The binder covers a broad, largely nonpolar surface of a DUF1795 domain-containing protein from Sphingosinithalassobacter, where strands, a helix and several loops come together.

Target sequence: MRGVATLAACAALALGGAAHATQDAWLPATAADGAFTVDTPCSSEEIAQFSQFPDLTPGFRLVPESRVVCKKGGFLMVAGIFAPEGYPEDGPALFDLFEDMLQKVPGATTIRSLVVDGRRTIVNREERDGSVAQTQVIEFGHSRAIMIIGGYGEDDGLAVADQHALVDRFFGSVRVHEQ

Starting design, a 75-residue minibinder: MKDLEKLMTKDQKKMLKDIAKEAKKASFFEMMKLKLKLFALVLKVFIEYFKKGDKKKMKEVIKSGKKAWNELFGR

Backbone model:
Amino acid sequence: MRGVATLAACAALALGGAAHATQDAWLPATAADGAFTVDTPCSSEEIAQFSQFPDLTPGFRLVPESRVVCKKGGFLMVAGIFAPEGYPEDGPALFDLFEDMLQKVPGATTIRSLVVDGRRTIVNREERDGSVAQTQVIEFGHSRAIMIIGGYGEDDGLAVADQHALVDRFFGSVRVHEQ
Amino acid sequence: MKDLEKLMTKDQKKMLKDIAKEAKKASFFEMMKLKLKLFALVLKVFIEYFKKGDKKKMKEVIKSGKKAWNELFGR
Repeated sequence: MRGVATLAACAALALGGAAHATQDAWLPATAADGAFTVDTPCSSEEIAQFSQFPDLTPGFRLVPESRVVCKKGGFLMVAGIFAPEGYPEDGPALFDLFEDMLQKVPGATTIRSLVVDGRRTIVNREERDGSVAQTQVIEFGHSRAIMIIGGYGEDDGLAVADQHALVDRFFGSVRVHEQ
Repeated sequence: MKDLEKLMTKDQKKMLKDIAKEAKKASFFEMMKLKLKLFALVLKVFIEYFKKGDKKKMKEVIKSGKKAWNELFGR
């Protein structure tokens, strides 16, 4: 653990205009099915209130027990398991289709491949005019994926650098558990 | 868009056209939701051809879906 003097020096410099947003308590939020944990600046009550995520198409939705949704000011955070009904076990892995669709997105998009907790992961990050959004897809078996989406898309007065730091903090907090 | 529509049912074409209409005026966050909707729709069409064993159409769905994605969201 770093010393108190180091924290005091950083706090003195950060208290000016943006310290309030960067000092919100971030708490672990574990999906009700136990598949993953993310950290968010929302309370468990706030997350429960926002946990509904409408179907994308009939039969293709984020699994209800897996959803974590948090909104604070202009910052939206969503995580859940995407598990399409009737996905063919003898077809291509769902992750391969996500990867194929995401790799050639033109514009201000950055795409990265990496490994999170032993699982293939693709990250699609967009930055434009100060706004930042990121989508992270984590392989979770043949027919499922963990989808994590976060972005700072509404002006709430927070400086752009702090917006990016909050998004980075959210995505850096992801932990995937054995099922 | 036209190539993907040729592979779709009437209801699926309507969903795609609605996505396209909404994409013209969507906010940054609404655009993220529309991207997920398009992906889910393309995946549904792909699975339907997979169940029929039509490997040629499966490939066309992916190719046409990527094209539609770039037309709608590629800025």

The binder's third helix spans this surface, from the target's strands around A133 to its loop around P88, while the fourth lies by the target's helix near M101. Each mutant carries one swap in the template, the best design so far. All structures and binding outcomes here come from computer modelling of the interface, not from measurement.

## Mutant 1: A40L

A40, midway along the binder's third helix, rests against the target's F60. With leucine here, predicted binding is weaker. The complex has no reliable pose from which to read new contacts, but a plausible explanation is that the helix sits too close to the target to admit a larger side chain.

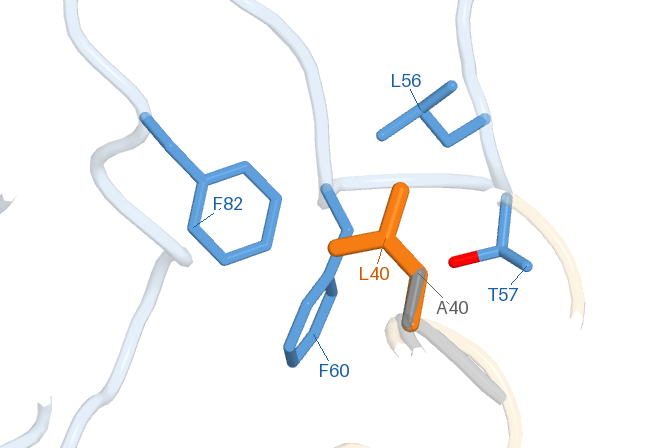
A40L laid onto the template's pose near target L56, T57, F60 and F82, with the old side chain gray, the new one orange and target residues blue. Only one of the repeated predictions is pictured each time, with dashes for its possible hydrogen bonds; some don't hold up in repeat predictions, and the text doesn't count them.

## Mutant 2: I62V

I62, on the fourth helix, only grazes the target's L97 and D100. Shortening it to valine is predicted to diminish binding, and the binder's placement becomes uncertain. Such light contacts do not explain the loss; isoleucine may help hold the binder's own helices together.

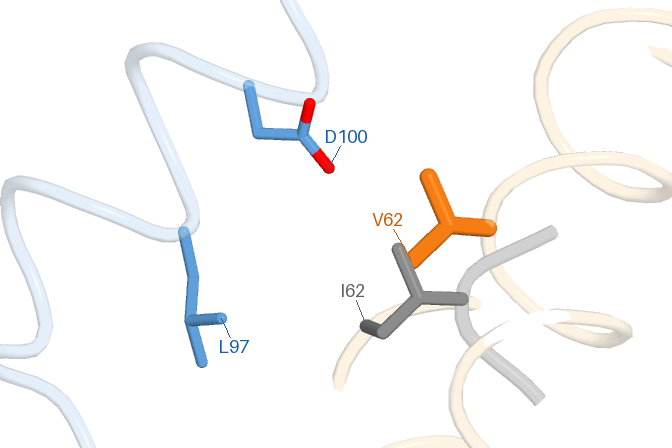
I62V beside target L97 and D100.

## Mutant 3: F29Y

Near the start of the third helix, F29 lies against the target's strand residue L76. Tyrosine adds a hydroxyl to the ring, and predicted binding is weaker. No dependable pose emerges. Perhaps a polar group is costly to bury against this nonpolar patch.

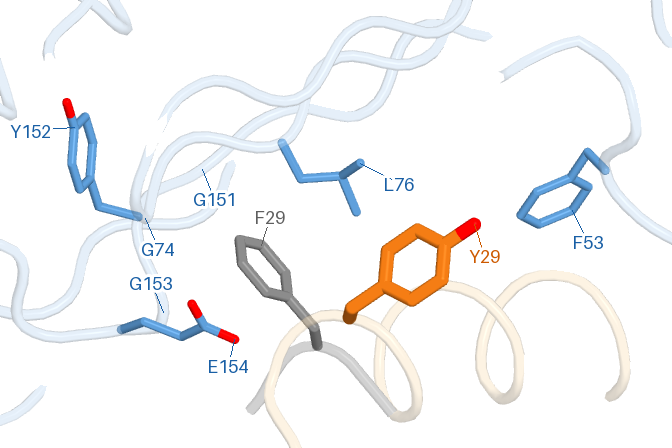
F29Y with target residues including F53, L76 and Y152.

## Mutant 4: A40V

This swap puts valine in place of the binder's A40, the alanine facing target F60. It is predicted to diminish binding and leaves the pose unresolved. As with leucine, crowding is a likely cause, and valine is also a poorer helix former than alanine.

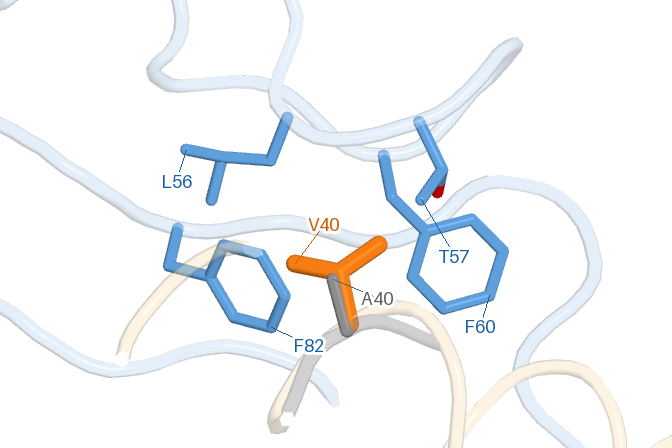
A40V laid onto the template's pose near target L56, T57, F60 and F82.

## Mutant 5: L43Q

L43, on the third helix, nestles among the target's F60, F82, P84 and L94. Predicted binding is weaker with glutamine, and the model cannot place the binder with confidence. These hydrophobic side chains probably offer an amide nothing to replace its hydrogen bonds to water.

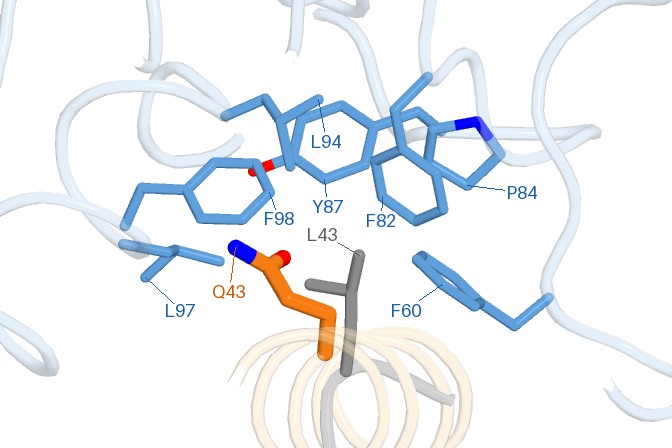
L43Q among target residues including F60, F82, P84 and L94.

## Mutant 6: G74L

G74, in the binder's C-terminal tail, brushes the target's P106 and G107. Leucine leaves predicted binding about the same, so the template keeps glycine. The new side chain meets target V105, and the binder's K37 picks up target L56. Contact made from a presumably flexible tail may add little.

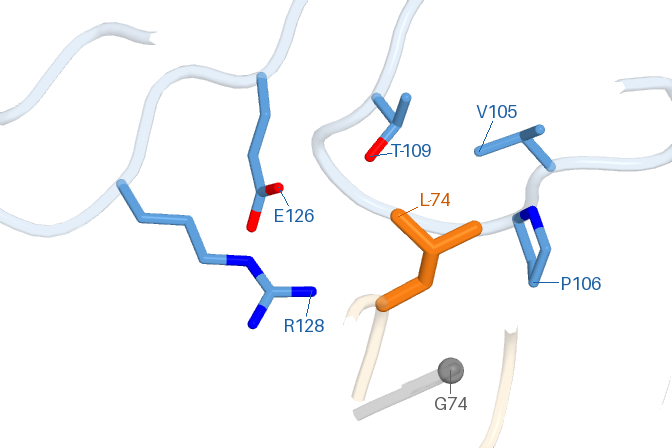
G74L near target V105, P106, T109, E126 and R128.

## Mutant 7: F29Q

Glutamine replaces the binder's F29, removing the ring that lies on target L76. Predicted binding is again weaker, with no trustworthy pose. Tyrosine and glutamine differ in shape but both bring a polar group, which suggests that this site prefers a wholly nonpolar side chain.

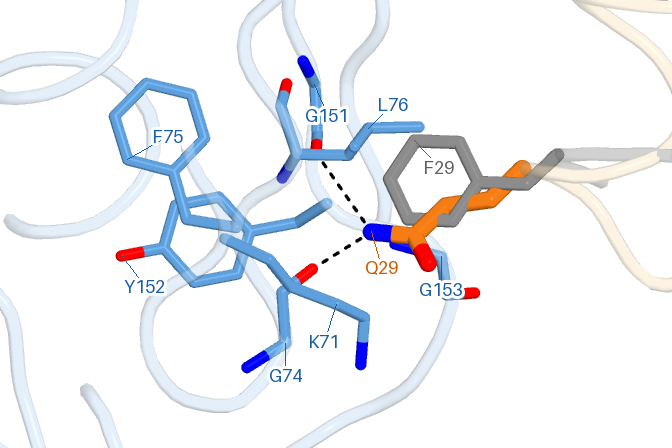
F29Q with target residues including F75, L76 and Y152.

## Mutant 8: F28L

F28, at the start of the third helix, leans on the target's strand residues R128, S131, V132 and A133. The swap to leucine is predicted to boost binding greatly, and this mutant becomes the template.

L28 keeps those partners and adds target E126 and E127. Elsewhere, the binder's F29 gains target M77 and I149 and its M15 reaches P58, although its F39 loses M101. Leucine probably fits the strand surface better than a rigid ring, letting neighboring residues settle closer.

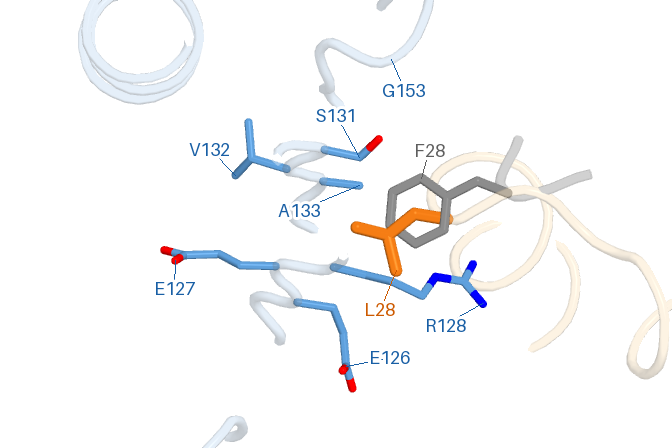
F28L against target E126 to R128 and S131 to A133.

## Mutant 9: S27Y

S27, in the loop leading into the third helix, makes only slight contact with the target's R128. With tyrosine, predicted binding is much weaker.

The ring finds no lasting partner. The binder's F29 trades target M77 for G151, its K35 loses a hydrogen bond to N124, and its F39 moves from M147 toward L97 and M101. Serine often caps the start of a helix, so losing it may unsettle how this helix is seated.

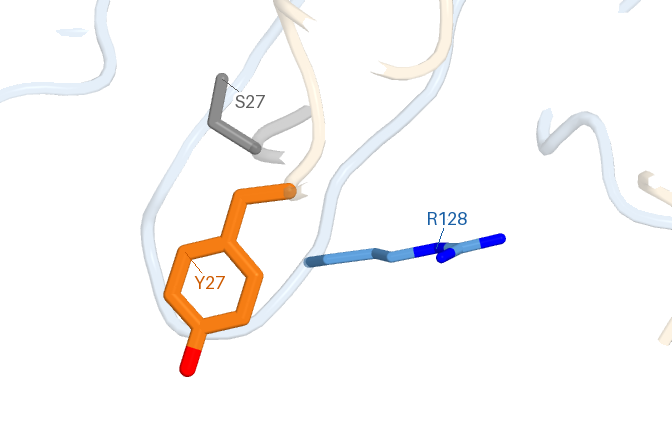
S27Y beside target R128.

## Mutant 10: F50W

At the far end of the third helix, F50 covers the target's loop residues P88, D90 and G91. Tryptophan is predicted to diminish binding.

W50 stays on P88 and D90 and forms a hydrogen bond to D90, but gives up G91. Farther away, the binder's M15, F29 and M32 lose target P58, M77 and N124 respectively, while F29 and F39 find other partners. The larger ring may shift the binder at a cost the new bond cannot repay.

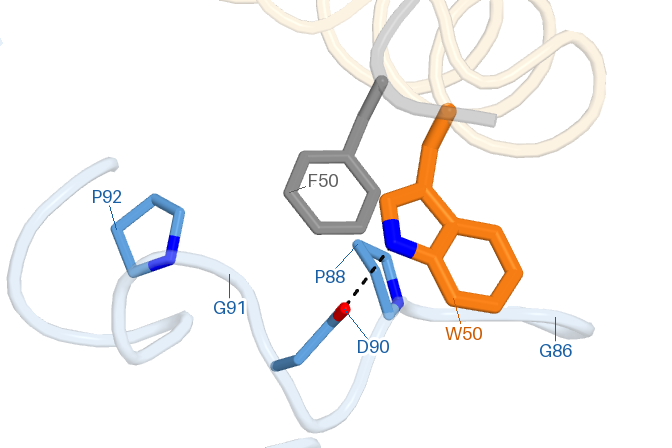
F50W at the target loop containing P88, D90 and G91.

## Mutant 11: L28V

The template's L28 contacts the target's E126 to R128 and S131 to A133. Predicted binding is far weaker when valine takes its place.

V28 retains these contacts except E127. The binder's F29 slides from target M77 toward A133 and G151, its M32 loses R125, and its L43 loses Y87. Smaller is evidently not enough: leucine seems to offer a reach and shape that neither phenylalanine nor the short, beta-branched valine matches.

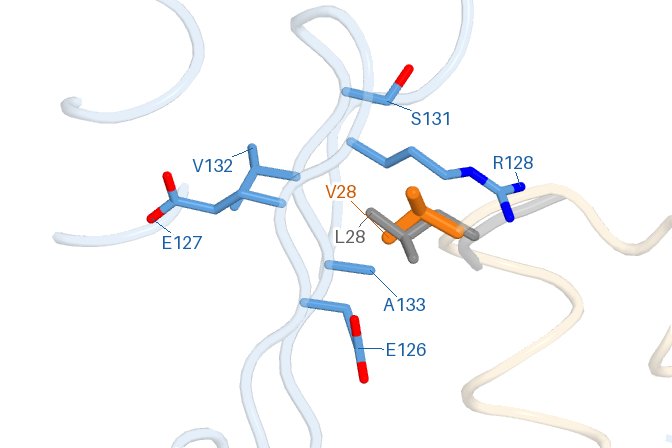
L28V against target E126 to R128 and S131 to A133.

## Mutant 12: L38M

L38, on the third helix, touches the target's helical residue M101. Exchanging it for methionine is predicted to diminish binding sharply.

M38 holds no steady contact with the target. The binder's K66 also loses its packing and backbone hydrogen bond with target D100, and its F29 loses M77. Branched leucine may brace this part of the interface better than a flexible methionine can.

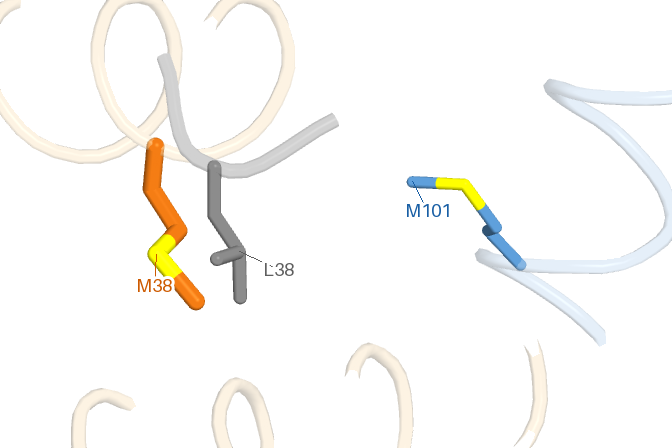
L38M beside target M101.

## Mutant 13: M15K

M15, on the binder's second helix, rests on the target's loop residue P58. Lysine makes predicted binding weaker. It forms no persistent target contact, probably because its charged tip prefers solvent to the nonpolar proline ring.

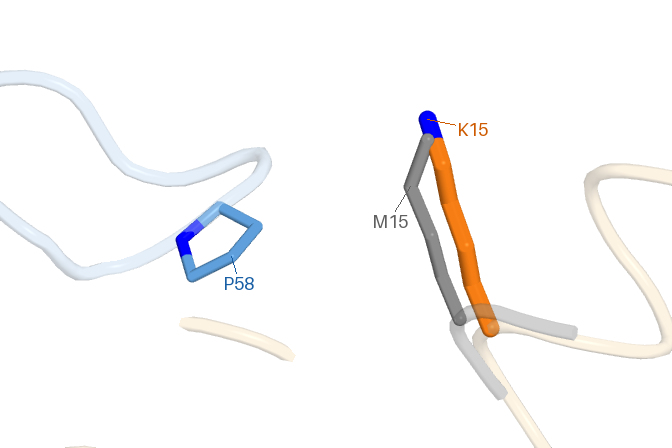
M15K beside target P58.

## Mutant 14: M32Q

In the template, M32 of the third helix lies against the target's strand residues N124, R125, E126 and A133. With glutamine, predicted binding is stronger, and the swap is carried into the template alongside L28.

Q32 hydrogen-bonds to target N124, including its backbone, and to T135, while packing against A133 and I149. The binder's K66 gives up its packing and backbone hydrogen bond with target D100. The gain likely arises because glutamine, similar in length to methionine, can satisfy polar groups that the binder covers here.

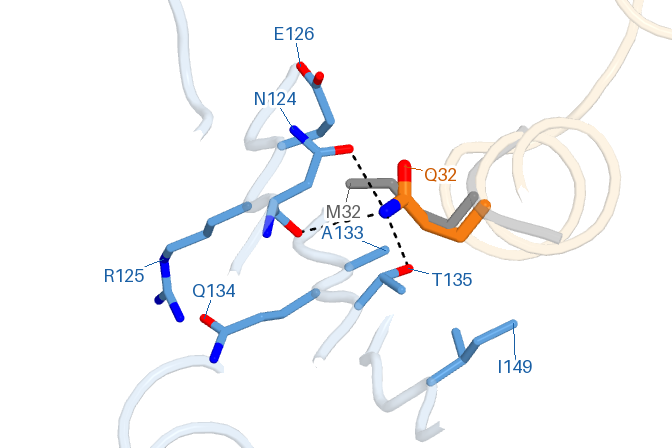
M32Q among target residues including N124, A133, T135 and I149.

## Mutant 15: F46W

F46, on the third helix, sits against the target's P92 and L97. Tryptophan leaves predicted binding essentially unchanged, and the template keeps phenylalanine. W46 has the same partners, while the binder's F39 exchanges target M147 for L97. The site appears to have room for the larger ring without rewarding it.

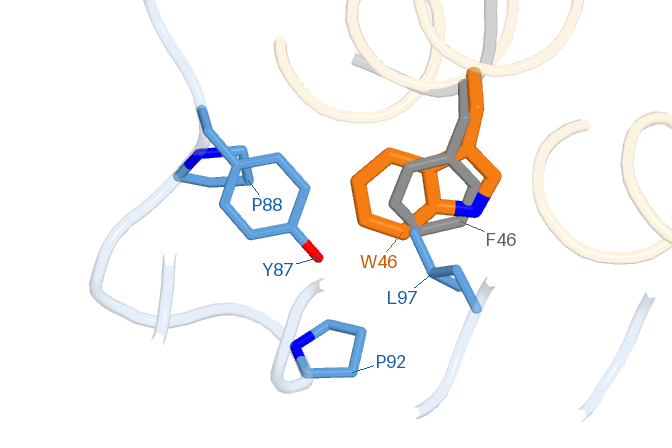
F46W near target Y87, P88, P92 and L97.

## What this target wants

The best design is F28L+M32Q. It has a confidently modelled interface, and its predicted binding is much stronger than that of the starting design.

Its sequence: MKDLEKLMTKDQKKMLKDIAKEAKKASLFEMQKLKLKLFALVLKVFIEYFKKGDKKKMKEVIKSGKKAWNELFGR

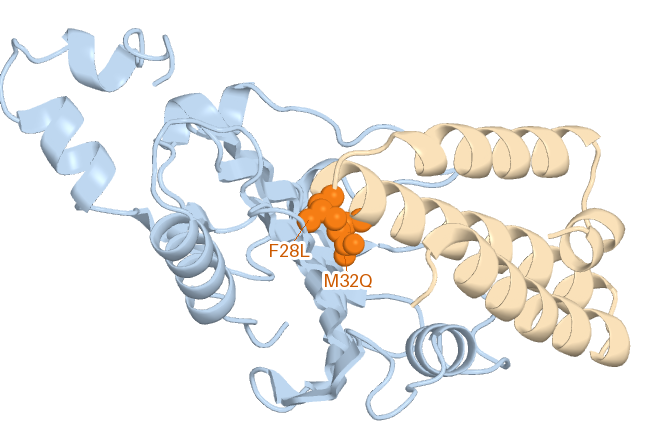
The whole complex, with the target pale blue, the binder pale orange and the swapped side chains L28 and Q32 as orange spheres.

The binder's third helix carries most of the interface. Against the target's strands, the predictions favor leucine at binder position 28, phenylalanine at 29 over L76, M77 and I149, and glutamine at 32 to bond with N124 and T135. The binder's K35, never swapped, adds a hydrogen bond to target N124 and a salt bridge to E126.

Farther along, the predictions favor nonpolar side chains of well-matched size: leucine at 38, alanine at 40 against target F60, and leucine at 43 against F82, Y87 and L94. Either phenylalanine or tryptophan serves at 46, while phenylalanine is preferred at 50. The binder's L36, F39, I47, K66 and W69 also contact the target, but remain untested.

Around the edges, the predictions favor keeping the binder's M15, S27 and I62, even though their contacts are light. They argue against bulk at 27, 40 and 50, valine at 28 or 62, methionine at 38, and polar or charged groups at 15, 29 and 43. The one added polar group predicted to help is at 32, where the target's strands offer it hydrogen-bonding partners.